The target is a C40 family peptidase from Arthrobacter: MAAAVSYARARVGAPYFYQWGGNGPRGYDCSGLVQQAFASGGISLPRTASAQFYAAQSHVPLSQAQFGDLVFWGEGAGIWHVAIYVGNNTVVNALNPSQGILEVNLANMSGMGALNPLAARF

The starting design is a minibinder built around two helices: MTKEEIKELLKEQAAMFKHMEKRIFELKANLKSKNIKEALSLIKIFKEESEQVVIFLKEQKKKQ

Modelled complex:
Amino acid sequence: MAAAVSYARARVGAPYFYQWGGNGPRGYDCSGLVQQAFASGGISLPRTASAQFYAAQSHVPLSQAQFGDLVFWGEGAGIWHVAIYVGNNTVVNALNPSQGILEVNLANMSGMGALNPLAARF
Amino acid sequence: MTKEEIKELLKEQAAMFKHMEKRIFELKANLKSKNIKEALSLIKIFKEESEQVVIFLKEQKKKQ
């Protein structure tokens, strides 16, 4: 998972940006960033956030998330956002057009609604 | 992206908008300054995301 996190962290800030439908080389949406980050570590993920949730071999309680786990917003067919956990209650993600690609503490994302109670581990 | 992947991304975008709509309906029940500020933020995100979806779909149509 170090390769995936390293890839995502390298996309924080200019010249990289949030782009709906994007999976690189410069514009990414949430699941596009995750897809490319994991591909850099040799793991092929499906394109969408909900498919990424269901592609994982294991799911763990969010409270037990570890470096490289995926965290999600929404449940089931209602999943709409995904981020890569980097430790210390912090994720890296492509958030929205105004915020771009950034690392952010989950406590500062409470306005996005309910986190899925399960993280996905590959 | 395949056409199936585009359909699934649109479905996820619809889920995000439904969540935002629900949140805005909750916030309007008590229009204190904090709640007005949050509602404006959600509306801004809705607008920006929608604009990008339009751009993306127009580009897909050109490729058809």

The site is mostly loops. On the target, Tyr18, Trp20 and Pro97 offer rings to pack against, as does Trp80 on a strand, while Arg47, Thr48, Ser50 and Ser98 offer polar groups. Every structure and binding effect described here is computed, not measured. Each design is compared with the parent, the best design up to that point, and mutations always refer to the binder.

## Design 1

Is the variant with L9E, E12Y and Q52A predicted to bind more tightly or more loosely than the parent? Much more loosely, with no reliable pose. In the parent, Leu9 rests on target Trp20 and Thr48, Glu12 hydrogen-bonds to target Thr48, Ala49 and Ser50, and Gln52 bonds to the backbone of target Trp20. Adding charge beside a ring while replacing two polar anchors may be too disruptive.

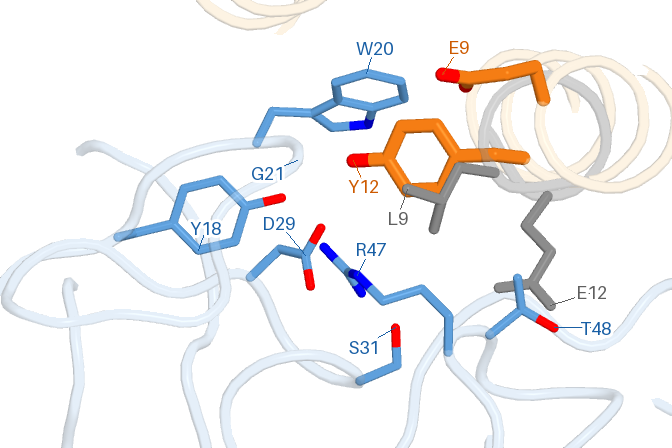
E12Y and L9E are overlaid on the parent's pose near target Trp20 and Thr48, with old side chains gray, new ones orange and target residues blue. The close-ups each come from a single predicted structure, whose polar contacts are dashed; the text goes by what most predictions agree on, which may be fewer bonds.

## Design 2

How does predicted binding shift with L9N, Q13I and M16W? It falls steeply, and the binder cannot be placed with confidence. Asparagine offers less nonpolar surface than Leu9, isoleucine cannot repeat Gln13's hydrogen bond to target Trp20, and tryptophan is bulkier than Met16, which lies against target Trp80. Any of these could contribute.

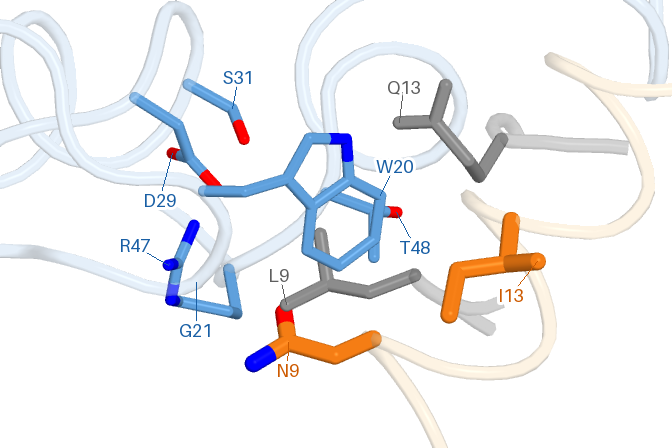
L9N and Q13I are shown near target Trp20 and Thr48.

## Design 3

What would you expect A14I and H19Y to do to binding? They are predicted to strengthen it. In the first helix, His19 touched target Trp80 and Met112 and bonded to the latter's backbone. Tyr19 gives up that bond and lies against target Trp80, Gly111 and Ala114, where its larger ring may fit better. Position 14 makes no lasting contact either way, though an indirect effect is possible. Both mutations carry forward.

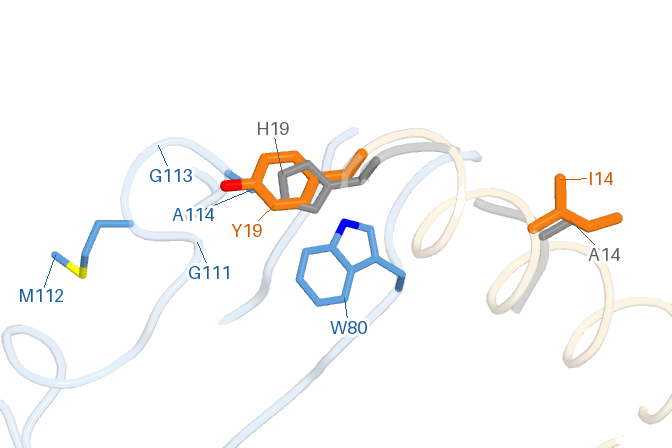
H19Y and A14I are shown with target Trp80, Gly111, Met112 and Ala114.

## Design 4

Do L31P, I36L and S50A make a tighter or a looser binder in the prediction? A looser one. Binder position 31 lies in the connecting loop, and 36 and 50 in the second helix. None holds a contact with the target before or after, so contacts do not explain the result. The parent stays.

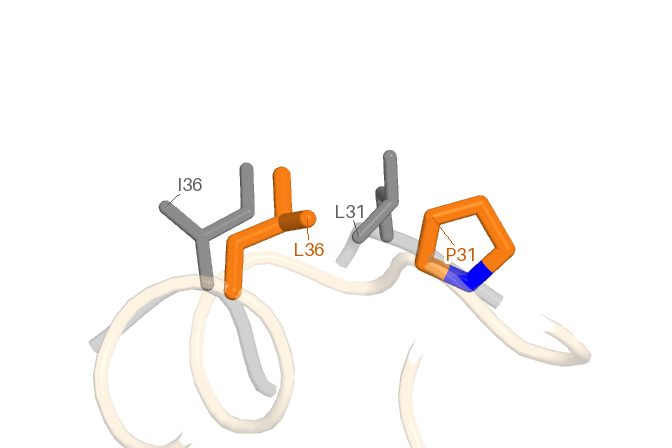
L31P and I36L are shown with no target residue close enough to draw.

## Design 5

Which way does computed binding move with E5Y, E12K and Q13I? Far downward, leaving no trustworthy pose. The parent's Glu5 lies against target Arg47, a favorable pairing of charges that tyrosine removes. Lysine cannot accept hydrogen bonds as Glu12 does from the backbone of target Ala49 and Ser50, and Gln13's bonding amide is gone too.

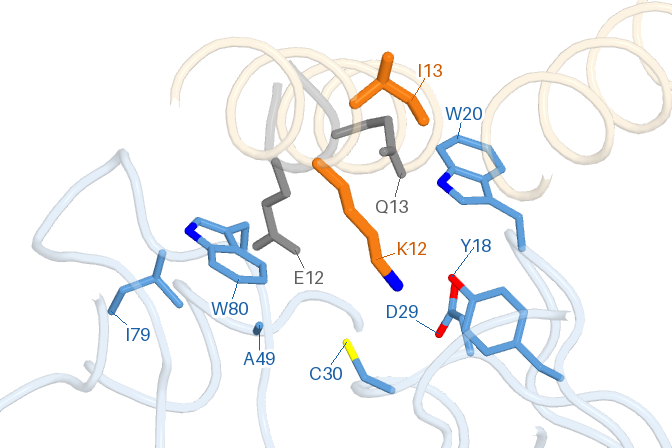
E12K and Q13I are overlaid on the parent's pose near target Trp20, Ala49 and Trp80.

## Design 6

What are M1S, M16W and L42G likely to do to binding? The prediction weakens greatly. Ser1 loses Met1's contacts with target Gly21 and Arg47, while Trp16 still meets target Trp80. Binder Arg23 gains a backbone bond to target Gly111, but Glu12 loses its bond to target Thr48. Position 42 stays off the interface, where glycine may destabilize the second helix.

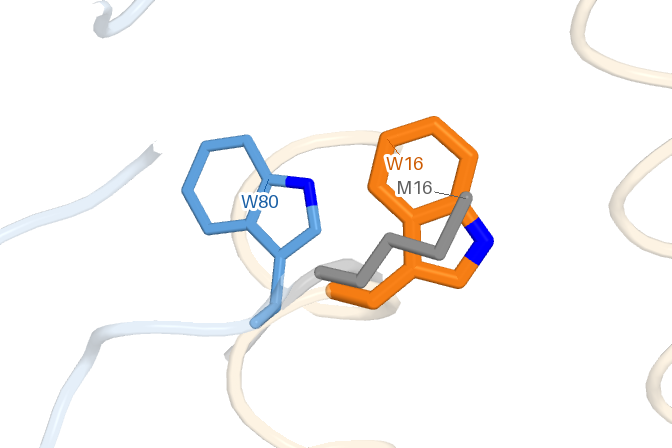
M16W is shown beside target Trp80.

## Design 7

Is the modelled grip tighter or looser with E4K, L9Y and A15V? Much looser. Tyr9 keeps Leu9's contact with target Trp20 and adds hydrogen bonds to target Gly21 and Asp29, but leaves target Thr48. Despite new contacts elsewhere, binder Leu10 comes off target Trp20 and Glu12 off target Thr48, suggesting that the helix is displaced. Val15 keeps alanine's partners, target Gly78 and Trp80, and position 4 has no steady partner.

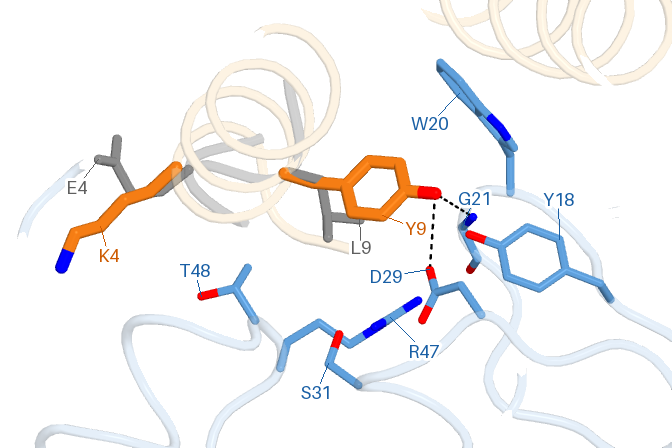
L9Y and E4K are shown with target Trp20, Gly21, Asp29 and Thr48.

## Design 8

How does the binding prediction respond to E8W, E12K and Y19H? It drops sharply. Lys12 touches target Trp80 but makes none of glutamate's hydrogen bonds to target Thr48, Ala49 and Ser50, a plausible cause. Trp8 meets target Thr48 as Glu8 did, while binder Leu9 loses that contact. His19 keeps target Trp80 and Ala114 but not Gly111.

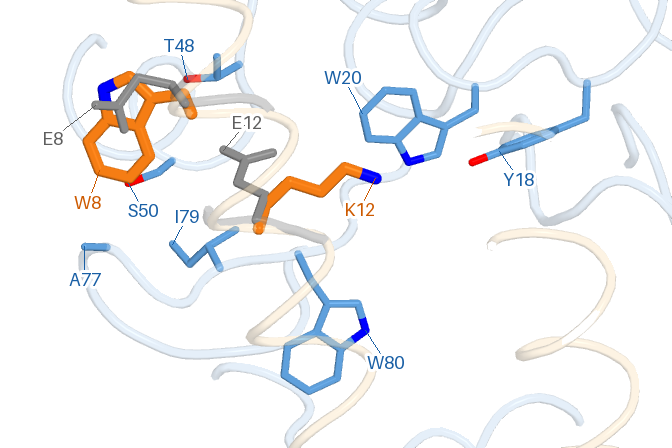
E12K and E8W are shown near target Thr48, Ser50 and Trp80.

## Design 9

What should we expect from L9I, L10V and E48D? Far weaker predicted binding, without a dependable pose. The swaps look mild, but both leucines lie on target Trp20, and isoleucine and valine branch closer to the backbone, changing their shape and suiting helices less. Aspartate may also be too short for Glu48's hydrogen bonds to target Ser98.

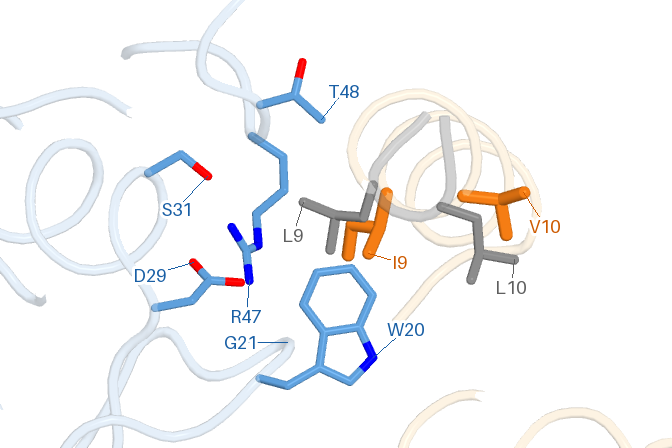
L9I and L10V are shown near target Trp20 and Thr48.

## Design 10

With L9I and E49Y, is predicted binding tighter or looser? Far looser, and the placement is again uncertain. In the second helix, the parent's Glu49 bonds to target Tyr18 and touches target Pro97. The two mutations cannot be separated, though L9I recurs from the previous design, hinting that leucine's shape matters beside target Trp20.

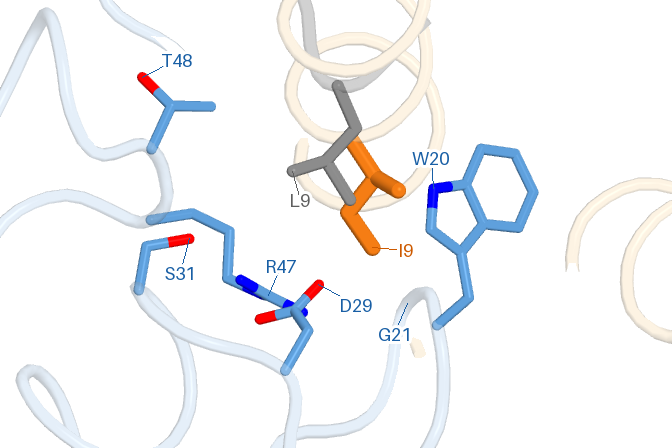
L9I is shown near target Trp20 and Thr48.

## Design 11

Where do E5Q, Y19K and E49Y take the computed affinity? Downward. Tyr49 gives up glutamate's bond to target Tyr18, but spreads across target Tyr18, Trp20, Asn96 and Pro97 and bonds to the backbone of target Leu95. Against that, Lys19 keeps only target Trp80, and Gln5 meets target Arg47 without a complementary charge. Binder Glu48 also loses its backbone bond to target Ser98, and Gln52 leaves target Tyr18. These losses may outweigh the added packing.

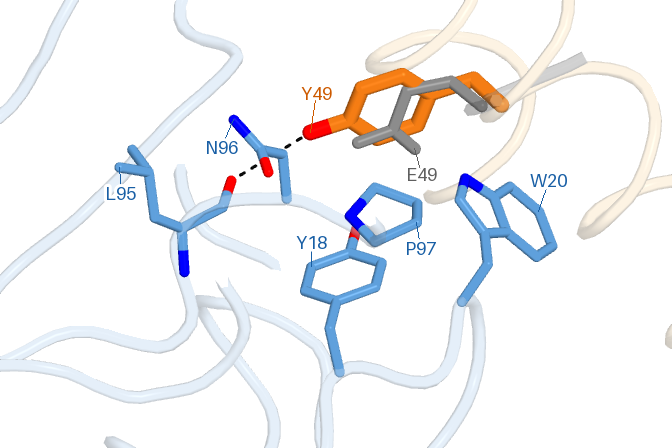
E49Y is shown among target Tyr18, Trp20, Leu95, Asn96 and Pro97.

## Design 12

What effect would you anticipate from E12M, Q52R and F56I? Binding is predicted to weaken severely, and no convincing pose emerges. Methionine lacks Glu12's hydrogen-bonding carboxylate, arginine is longer than Gln52 and charged, and isoleucine removes the ring that Phe56 lays against target Trp20 and Gly21. Both helices may lose their footing.

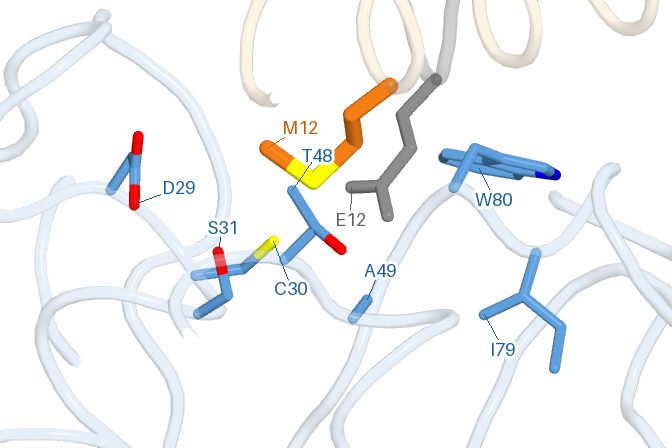
E12M is shown near target Thr48, Ala49 and Trp80.

## Design 13

Do Y19L, E48L and F56W tighten or loosen predicted binding? They loosen it greatly, and the pose is unresolved. Leucine removes Tyr19's ring from beside target Trp80 and cannot reproduce Glu48's side-chain bonds to target Ser98. Tryptophan might be too large for Phe56's place on target Trp20.

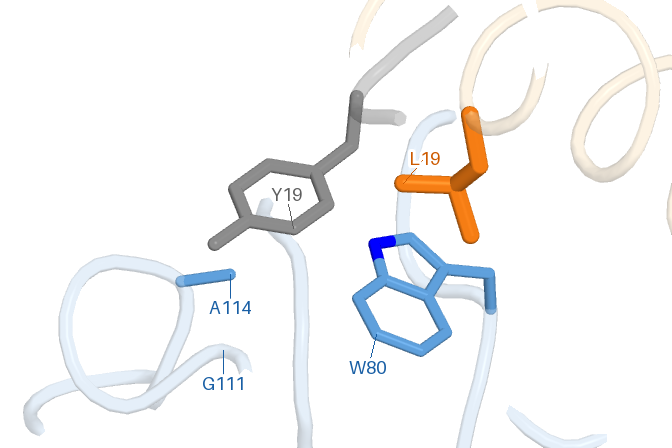
Y19L is overlaid on the parent's pose near target Trp80, Gly111 and Ala114.

## Design 14

How does modelled binding change with A15R and M16N? It declines steeply, with no secure placement. The parent's small Ala15 sits against target Gly78 and Trp80, where arginine may not fit. Asparagine also shortens position 16 beside target Trp80, so neither mutation can be singled out.

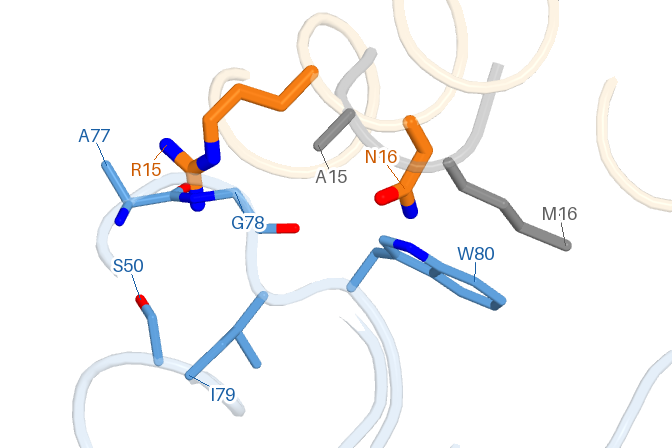
A15R and M16N are overlaid on the parent's pose near target Gly78 and Trp80.

## Design 15

What would you expect of M16N, L40I and E49Y together? Stronger predicted binding. Replacing glutamate with Tyr49 again adds packing on target Trp20 and Asn96 and a bond to the backbone of target Leu95, while keeping contact with target Tyr18 and Pro97. Asn16 still touches target Trp80, and position 40 stays off the interface. Binder Glu12 now reaches target Trp80 and Gln52 bonds to target Tyr18's backbone, although Glu48 loses its bond to the target Ser98 side chain.

All three mutations carry forward. M16N and E49Y both appeared in weaker designs, so their accompanying mutations evidently matter.

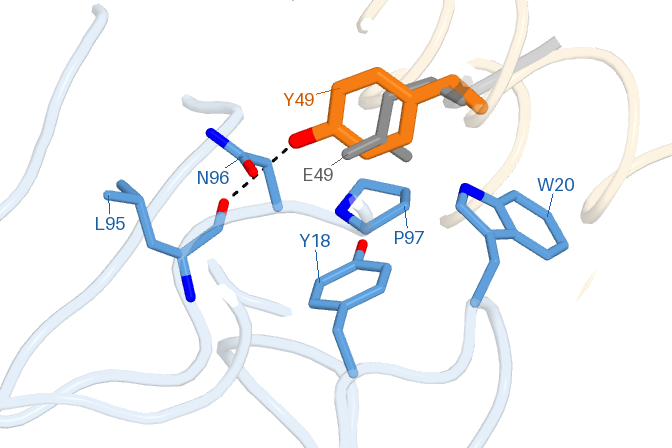
E49Y is shown with target Tyr18, Trp20, Leu95, Asn96 and Pro97.

## Design 16

Against this parent, are K11L, Q13L and Y49N predicted to give a tighter or a looser binder? A much looser one. Asn49 only grazes the surface that tyrosine covered and loses the bond to target Leu95. Leu13 loses glutamine's bond to target Trp20 and scarcely reaches the ring, while Leu11 drops lysine's faint contact with target Ala77. Thinner coverage of target Trp20, which binder Leu10 also leaves, is a likely cause.

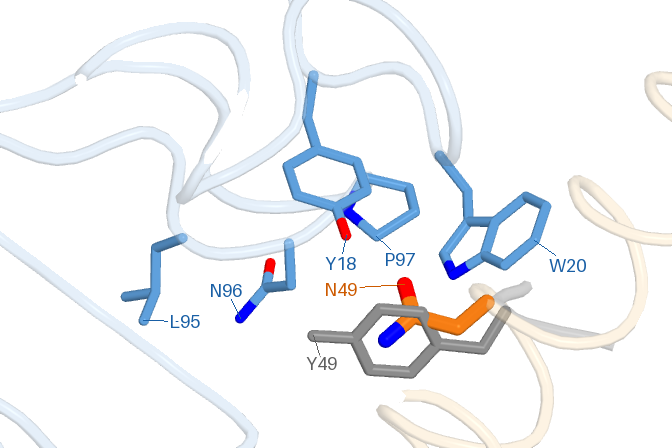
Y49N is shown near target Tyr18, Trp20, Asn96 and Pro97.

## Design 17

How does predicted binding move when N16M and Y19H restore two starting residues? It moves down. Both positions still touch target Trp80, and His19 trades target Ala114 for Gly113 and a backbone bond to Met112. Binder Glu48 regains its bond to target Ser98, but Glu8, Glu12 and Ile45 lose contact with target Thr48, Trp80 and Asn96, respectively. Asn16 and Tyr19 are favored as a pair, though their shares are unknown.

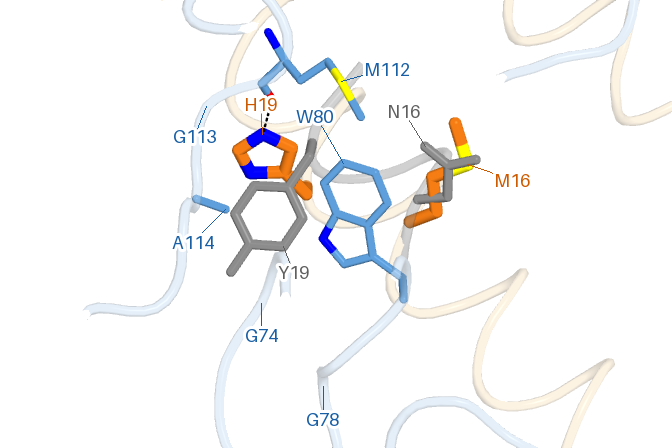
Y19H and N16M are shown near target Trp80, Met112, Gly113 and Ala114.

## Design 18

What are L10A and E48V expected to do to binding? Weaken it greatly, leaving the pose in doubt. Alanine probably falls short of target Trp20, which Leu10 reaches. Valine cannot make Glu48's hydrogen bond to the backbone of target Ser98 and may fit target Pro97 less well.

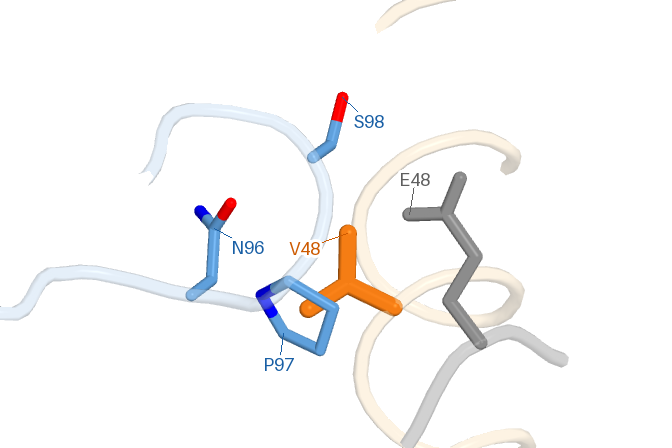
E48V is overlaid on the parent's pose near target Asn96, Pro97 and Ser98.

## What the target wants

Design 15 is the best overall, carrying A14I, M16N, H19Y, L40I and E49Y. It has a confidently modelled interface and is predicted to bind far better than the start: MTKEEIKELLKEQIANFKYMEKRIFELKANLKSKNIKEAISLIKIFKEYSEQVVIFLKEQKKKQ

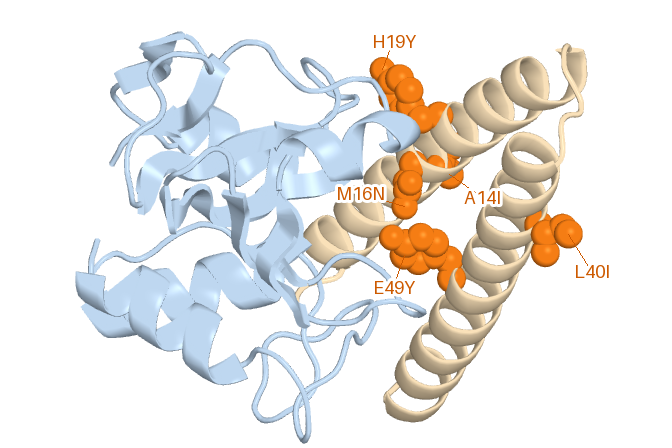
The final complex shows the target in pale blue and the binder in pale orange, with side chains that differ from the start as orange spheres.

The predictions favor surrounding target Trp20 with nonpolar side chains, namely binder Leu9, Leu10, Val53 and Phe56, alongside the hydrogen-bonding amides of Gln13 and Gln52. They favor tyrosine at binder position 49, spanning target Tyr18 and Pro97. Beside target Trp80, they favor another tyrosine at 19, a small Ala15 and a compact Asn16. Glutamates suit binder positions 12 and 48, where they can accept backbone hydrogen bonds from target Ala49 and Ser50, and from target Ser98, respectively.

Because mutations always came in groups, these preferences are inferences. Still, every design that replaced binder Leu9, Leu10, Glu12, Gln13, Glu48, Gln52 or Phe56 was predicted to bind far worse, even with similar side chains. The predictions argue for keeping those residues and for avoiding extra bulk at binder positions 15 and 16.